The target is a YciI family protein from Weeksellaceae.

Target sequence: MKYFIVNYTHPDEEGWKKFLQPHIDFLVDCVSKGYIYSSGPIMDSNVRSAMIIFSVESKAEAERLISEDPYTIHGQVGSCTIFEWTPLFGIMSNGTNEIPQELIS

Starting nanobody, numbered sequentially along the chain: EVQLVESGGGLVQPGGSLRLSCVGSGRLSDIFFMGWYRQAPGQEPEFLARIFSSGYTDYADSVKGRFTISRDLAKSTVYLQMDYLKPEDTAVYYCNAVGRGGDGAAWGQGTQVTVSS

Every structure and outcome here comes from computation rather than measurement.

The first mutant, Phe32 to Ile in CDR1 with Gly99 to Gln and Arg100 to Asn in CDR3, is predicted to be strongly affinity-lowering. In the starting design, Phe32 rests against the target's Ile66, Cys80 and Ile82, Gly99 shares a backbone hydrogen bond with that cysteine, and Arg100 lies against target Thr81. The mutant has no reliable modelled pose to show which change hurts, and the starting design remains the incumbent.

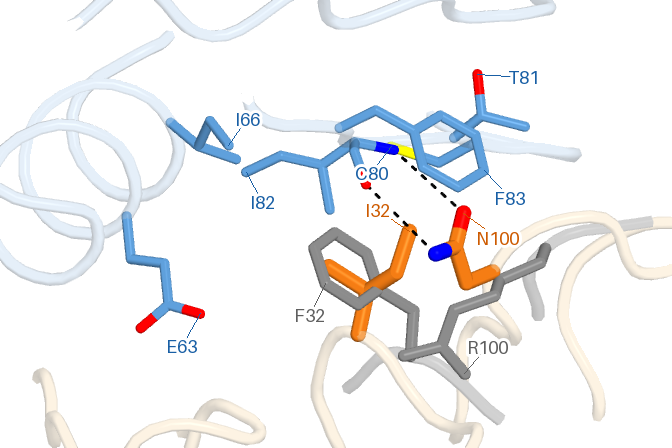
Phe32 to Ile and Arg100 to Asn, with old side chains in gray, new ones in orange, and target residues including Ile66, Cys80, Thr81 and Ile82 in blue. Here and below, any dashes link polar atoms that lie close in one sampled model; some don't hold up in repeat predictions, and the text doesn't count them.

Asp58 to Leu in CDR2, with Asp103 to Glu in CDR3, makes predicted binding much weaker. Asp58 hydrogen-bonds to the target's Ser67, while Asp103 has no steady partner. A leucine side chain cannot form that bond, which may be why no dependable pose emerges.

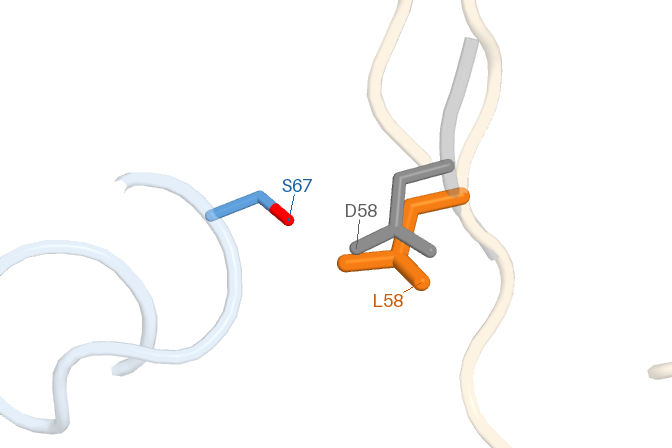
Asp58 to Leu beside target Ser67.

Checked in silico, Leu28 to Ile in CDR1 with Gly99 to Leu and Arg100 to Asn looks like a major downgrade. Position 28 still has no steady contact, and Leu99 keeps the backbone bond to target Cys80, but Asn100 only grazes the strand where arginine packed. The binder's Gly102 gains a hydrogen bond to target Ser79, while its Arg50 loses one to the backbone of target Ser67. The losses plausibly outweigh the gain.

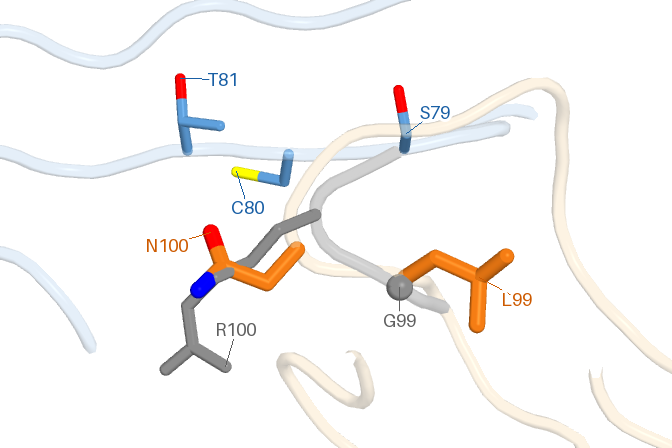
Gly99 to Leu and Arg100 to Asn along target Ser79, Cys80 and Thr81.

Once Gly101 to Ala, Asp103 to Asn and Ala105 to Phe are made in CDR3, the modelled interaction is badly undermined. Gly101 only brushes target Ser79, but Ala105 pairs backbone to backbone with target Gly78. A bulky ring could disrupt that pairing, though the mutant's placement is too uncertain to tell.

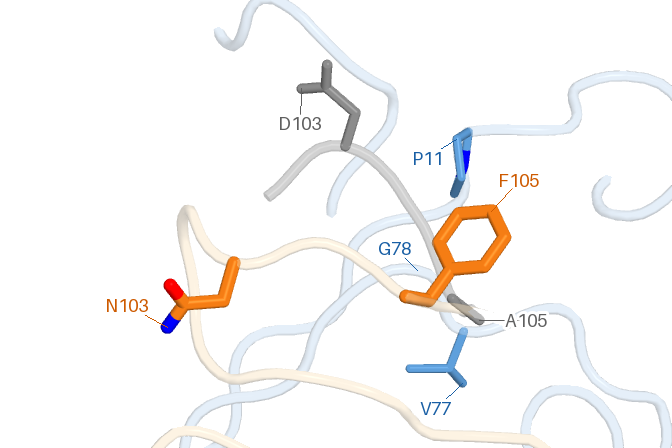
Ala105 to Phe and Asp103 to Asn near target Pro11, Val77 and Gly78.

Ser54 to Arg in CDR2, together with Gly99 to Arg, is expected to lower affinity sharply. The small Ser54 hydrogen-bonds to Glu63 on a target helix. Arginine complements that charge but may be too long for the spot, and no credible complex is available to separate the two mutations.

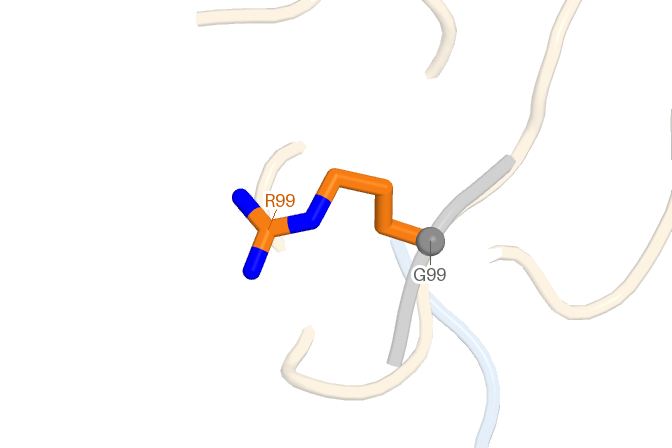
Gly99 to Arg, laid onto the earlier design's pose, with no target residue close enough to draw.

Relative to the incumbent, Phe32 to Pro, Tyr56 to His and Asp103 to Leu make a far poorer predicted binder. Phe32 covers a hydrophobic patch, and Tyr56 in CDR2 leans on the target's Glu63 and Arg64. Proline could distort CDR1 and histidine offers less surface, but without a settled pose both explanations are tentative.

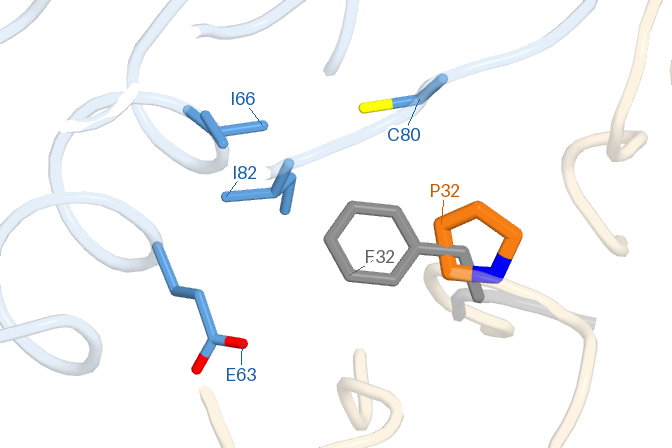
Phe32 to Pro among target Glu63, Ile66, Cys80 and Ile82.

The mutant combining Phe33 to Asp, Arg100 to Lys and Gly102 to Ile is computed to be severely affinity-lowering. Phe33 in CDR1 sits against target Thr72, and Gly102 skims target Ser79. The mutant cannot be placed reliably, perhaps because a charge replaces a packing ring or because CDR3 loses a flexible glycine.

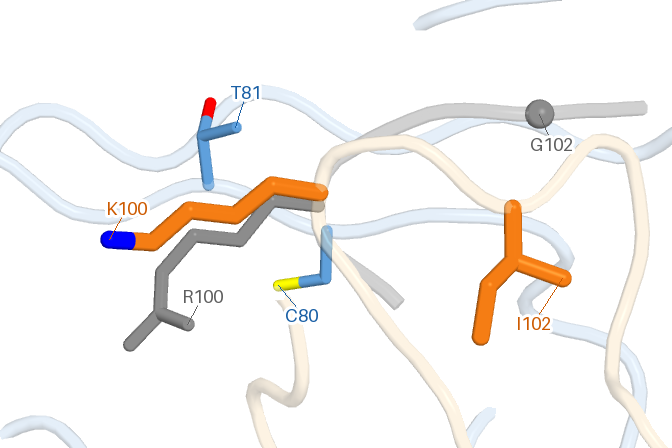
Arg100 to Lys and Gly102 to Ile by target Cys80 and Thr81.

Phe32 to Ile with Gly99 to Gln makes predicted binding stronger, and this mutant becomes the incumbent. Ile32 gives up the target's Ile66 but holds its Cys80 and Ile82, and Gln99 preserves the backbone bond. The binder's Phe33 and Val98 now also reach Cys80, suggesting a snugger fit against the strand. The first mutant differs only by Arg100 to Asn, so that mutation is damaging in this background.

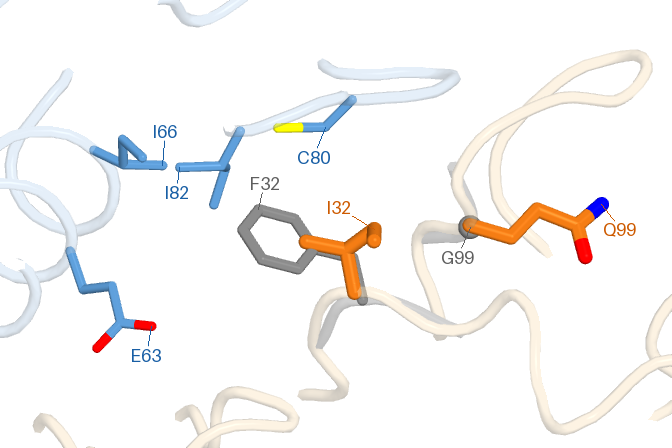
Phe32 to Ile and Gly99 to Gln with target Glu63, Ile66, Cys80 and Ile82.

In silico, Phe52 to Val with Tyr56 to Phe looks like a steep downgrade. Phe52 in CDR2 spans the target's Glu63, Ile66, Ser67 and Ile82, with Tyr56 along the same helix. Valine probably cannot cover that surface, although the missing tyrosine hydroxyl may also matter, and the pose is unresolved.

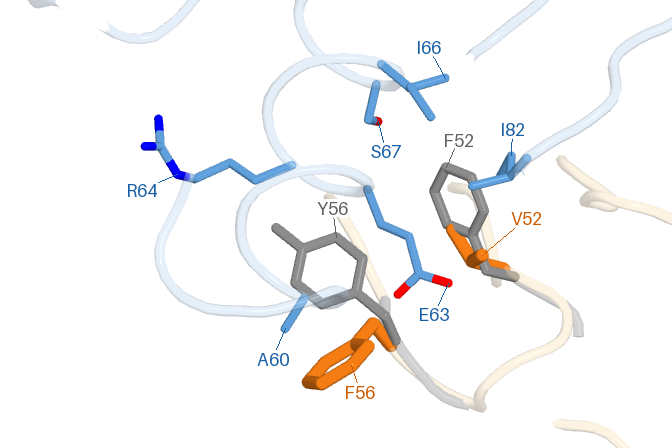
Phe52 to Val and Tyr56 to Phe, laid onto the earlier pose, near target Glu63, Arg64, Ile66 and Ser67.

With Ser54 to Pro and Gly104 to Glu in place, the predicted interaction is greatly weakened. Proline lacks the hydroxyl that serine can offer target Glu63, and glutamate adds bulk and charge where CDR3 passes lightly over target Pro11 and Gly78. Either could explain the absence of a convincing pose.

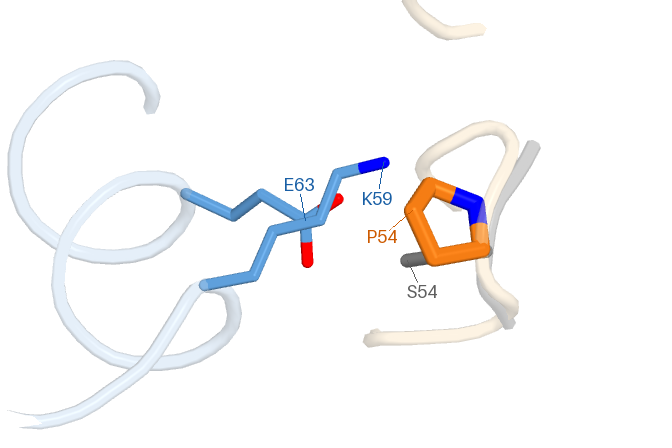
Ser54 to Pro, laid onto the earlier pose, near target Lys59 and Glu63.

Leu28 to Thr with Gly101 to Ser is expected to raise affinity, and both are carried forward. Position 28 still has no steady partner, and Ser101 brushes target Ser79 just as glycine did. The contacts do not explain the gain.

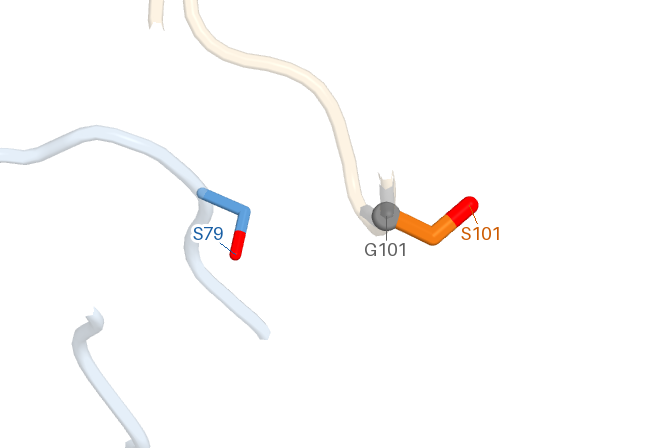
Gly101 to Ser beside target Ser79.

Compared with this new incumbent, Tyr56 to Lys and Val98 to Leu give a much poorer predicted binder. Tyr56 lies across the target's Ala60, Glu63 and Arg64, while Val98 in CDR3 nestles against target Val77, Ser79 and Cys80. No firm pose results. Lysine may miss the ring's flat packing, or leucine may crowd the strand.

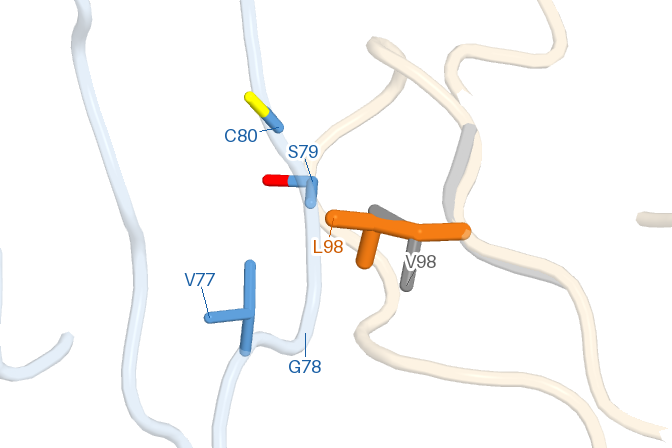
Val98 to Leu, laid onto the earlier pose, against target Val77 through Cys80.

The pairing of Gln99 to Ile and Ala105 to Thr is predicted to be heavily affinity-lowering. Both positions bind through their backbones, to target Cys80 and Gly78 respectively. Side chains that branch close to the backbone might disturb this arrangement, but the mutant's geometry is too uncertain to confirm it.

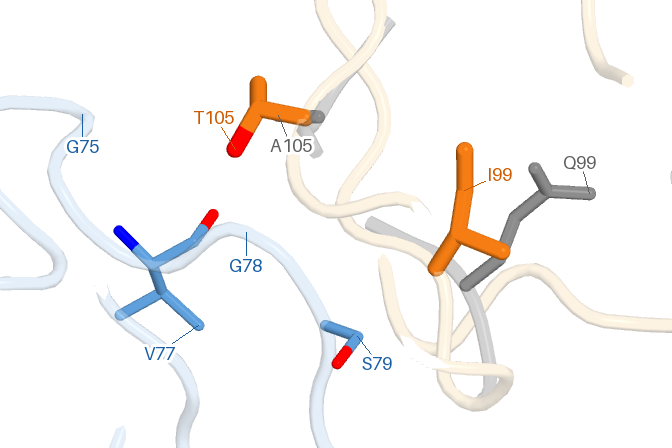
Ala105 to Thr and Gln99 to Ile, laid onto the earlier pose, near target Gly75, Val77, Gly78 and Ser79.

Arg50 to His with Phe52 to His makes computed binding far weaker. Arg50 in CDR2 hydrogen-bonds to the target's Ser67 side chain and to the backbone of its Ser67 and Thr72. Histidine is probably too short to bridge them, and it is a more polar substitute for Phe52 against target Ile66. No trustworthy pose is found.

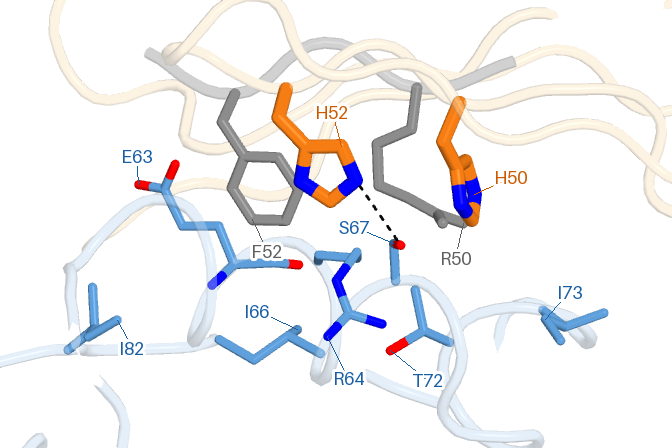
Arg50 to His and Phe52 to His near target Glu63, Ile66, Ser67 and Thr72.

Modelled together, Tyr56 to Pro and Ser101 to Glu look like a large downgrade. Pro56 still meets the target's Ala60 and Glu63 but loses its Arg64, while Glu101 remains at the fringe of target Ser79. Reduced helix coverage is a likely cause, though the added charge could contribute.

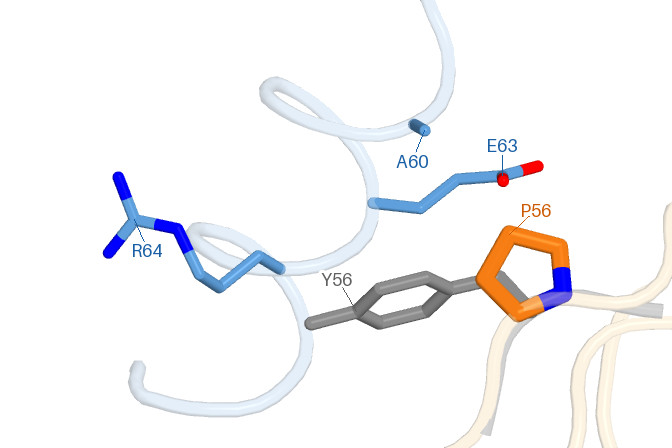
Tyr56 to Pro against target Ala60, Glu63 and Arg64.

Once Gln99 to Leu and Arg100 to Asn are introduced, the modelled interaction is deeply undermined. The incumbent uses these positions to bond with target Cys80 and rest on target Thr81, whereas the mutant has no clear placement. The same two residues appeared in an earlier losing mutant, so the combination may suit this strand poorly.

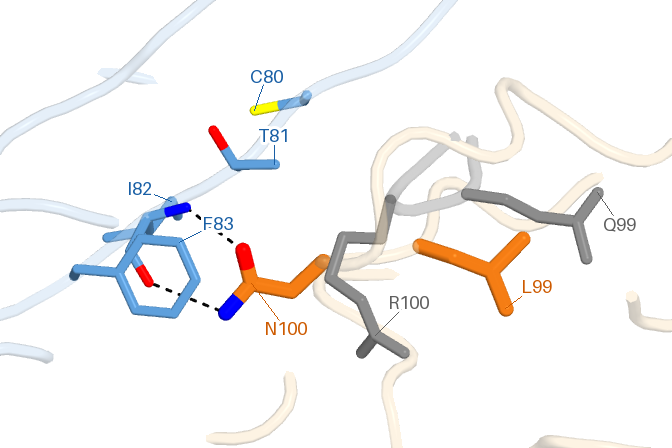
Gln99 to Leu and Arg100 to Asn along target Cys80 through Phe83.

Val98 to Asn with Asp103 to Tyr is expected to cut affinity substantially. Asparagine puts a polar amide where valine fits against target Val77 and Cys80, and tyrosine adds bulk where aspartate scarcely reaches target Pro11. Lost hydrophobic packing is a reasonable guess, with no secure pose to check it against.

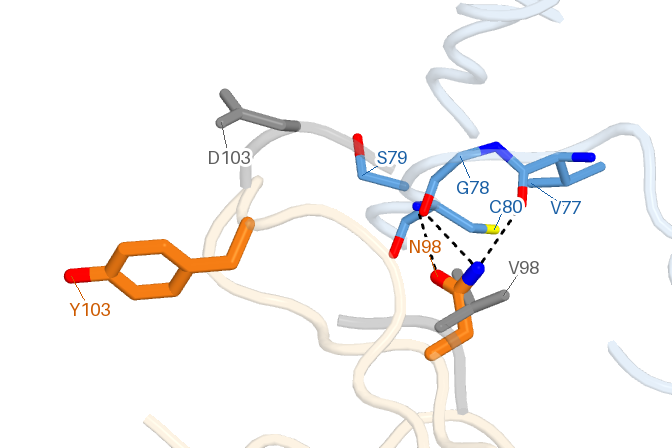
Val98 to Asn and Asp103 to Tyr with target Val77 through Cys80.

Relative to the incumbent, Thr57 to Ile, Asp58 to His and Arg100 to Asn make a better predicted binder, and all three are kept. His58 retains the hydrogen bond and packing with target Ser67 and adds contact with target Glu68. Removing a negative charge near that glutamate plausibly helps. Position 57 in CDR2 has no steady contact before or after, and Asn100 trades packing on target Thr81 for a light touch along the strand. Asn100 previously appeared only in losing mutants, so its cost seems to be offset or to depend on context.

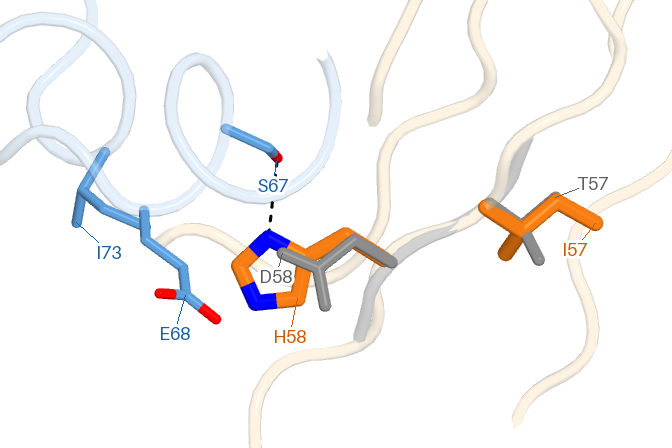
Asp58 to His and Thr57 to Ile near target Ser67, Glu68 and Ile73.

The mutant with Phe52 to Ile and Asn100 to Leu is computed to be strongly affinity-lowering. Phe52 covers the target's Glu63, Ile66 and Ser67, while Asn100 is only loosely engaged. The pose is again uncertain, but the result fits the other substitutions at 52 in suggesting a need for the phenyl ring.

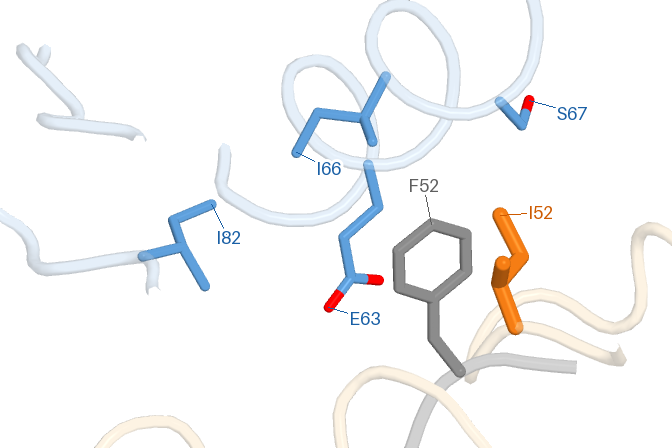
Phe52 to Ile among target Glu63, Ile66, Ser67 and Ile82.

The best design overall carries Leu28 to Thr, Phe32 to Ile, Thr57 to Ile, Asp58 to His, Gly99 to Gln, Arg100 to Asn and Gly101 to Ser. Its interface is confidently modelled, and it is predicted to bind far better than the starting nanobody.

Final sequence: EVQLVESGGGLVQPGGSLRLSCVGSGRTSDIIFMGWYRQAPGQEPEFLARIFSSGYIHYADSVKGRFTISRDLAKSTVYLQMDYLKPEDTAVYYCNAVQNSGDGAAWGQGTQVTVSS

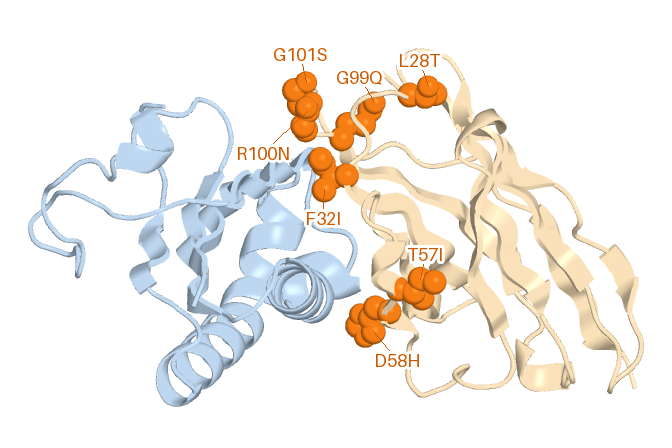
The final complex, with the target in pale blue, the binder in pale orange and the changed side chains as orange spheres.

The predictions favor a binder that holds both the target's helical surface and its neighboring strand. On the helical side, that means aromatic rings at binder positions 52 and 56, a small hydrogen-bonding Ser54 and the long reach of Arg50. Position 58 does best with a polar partner for target Ser67, histidine in the best design. Binder Phe33 rests on target Thr72, supported by framework contacts that no mutant tests: Tyr37 and Phe47 at target Ile73, and a salt bridge from Glu44 to target Lys18.

Along the strand, the predictions favor compact hydrophobic side chains at binder positions 32 and 98, around target Cys80, with backbone pairing from Gln99 and a small Ala105. They disfavor mutants that put proline at contact sites, replace the rings at 33, 52 or 56, or enlarge 54, 98 or 105, and replacing Arg100 succeeds in only one combination. Because every mutant changes several residues at once, these preferences for individual positions remain inferences.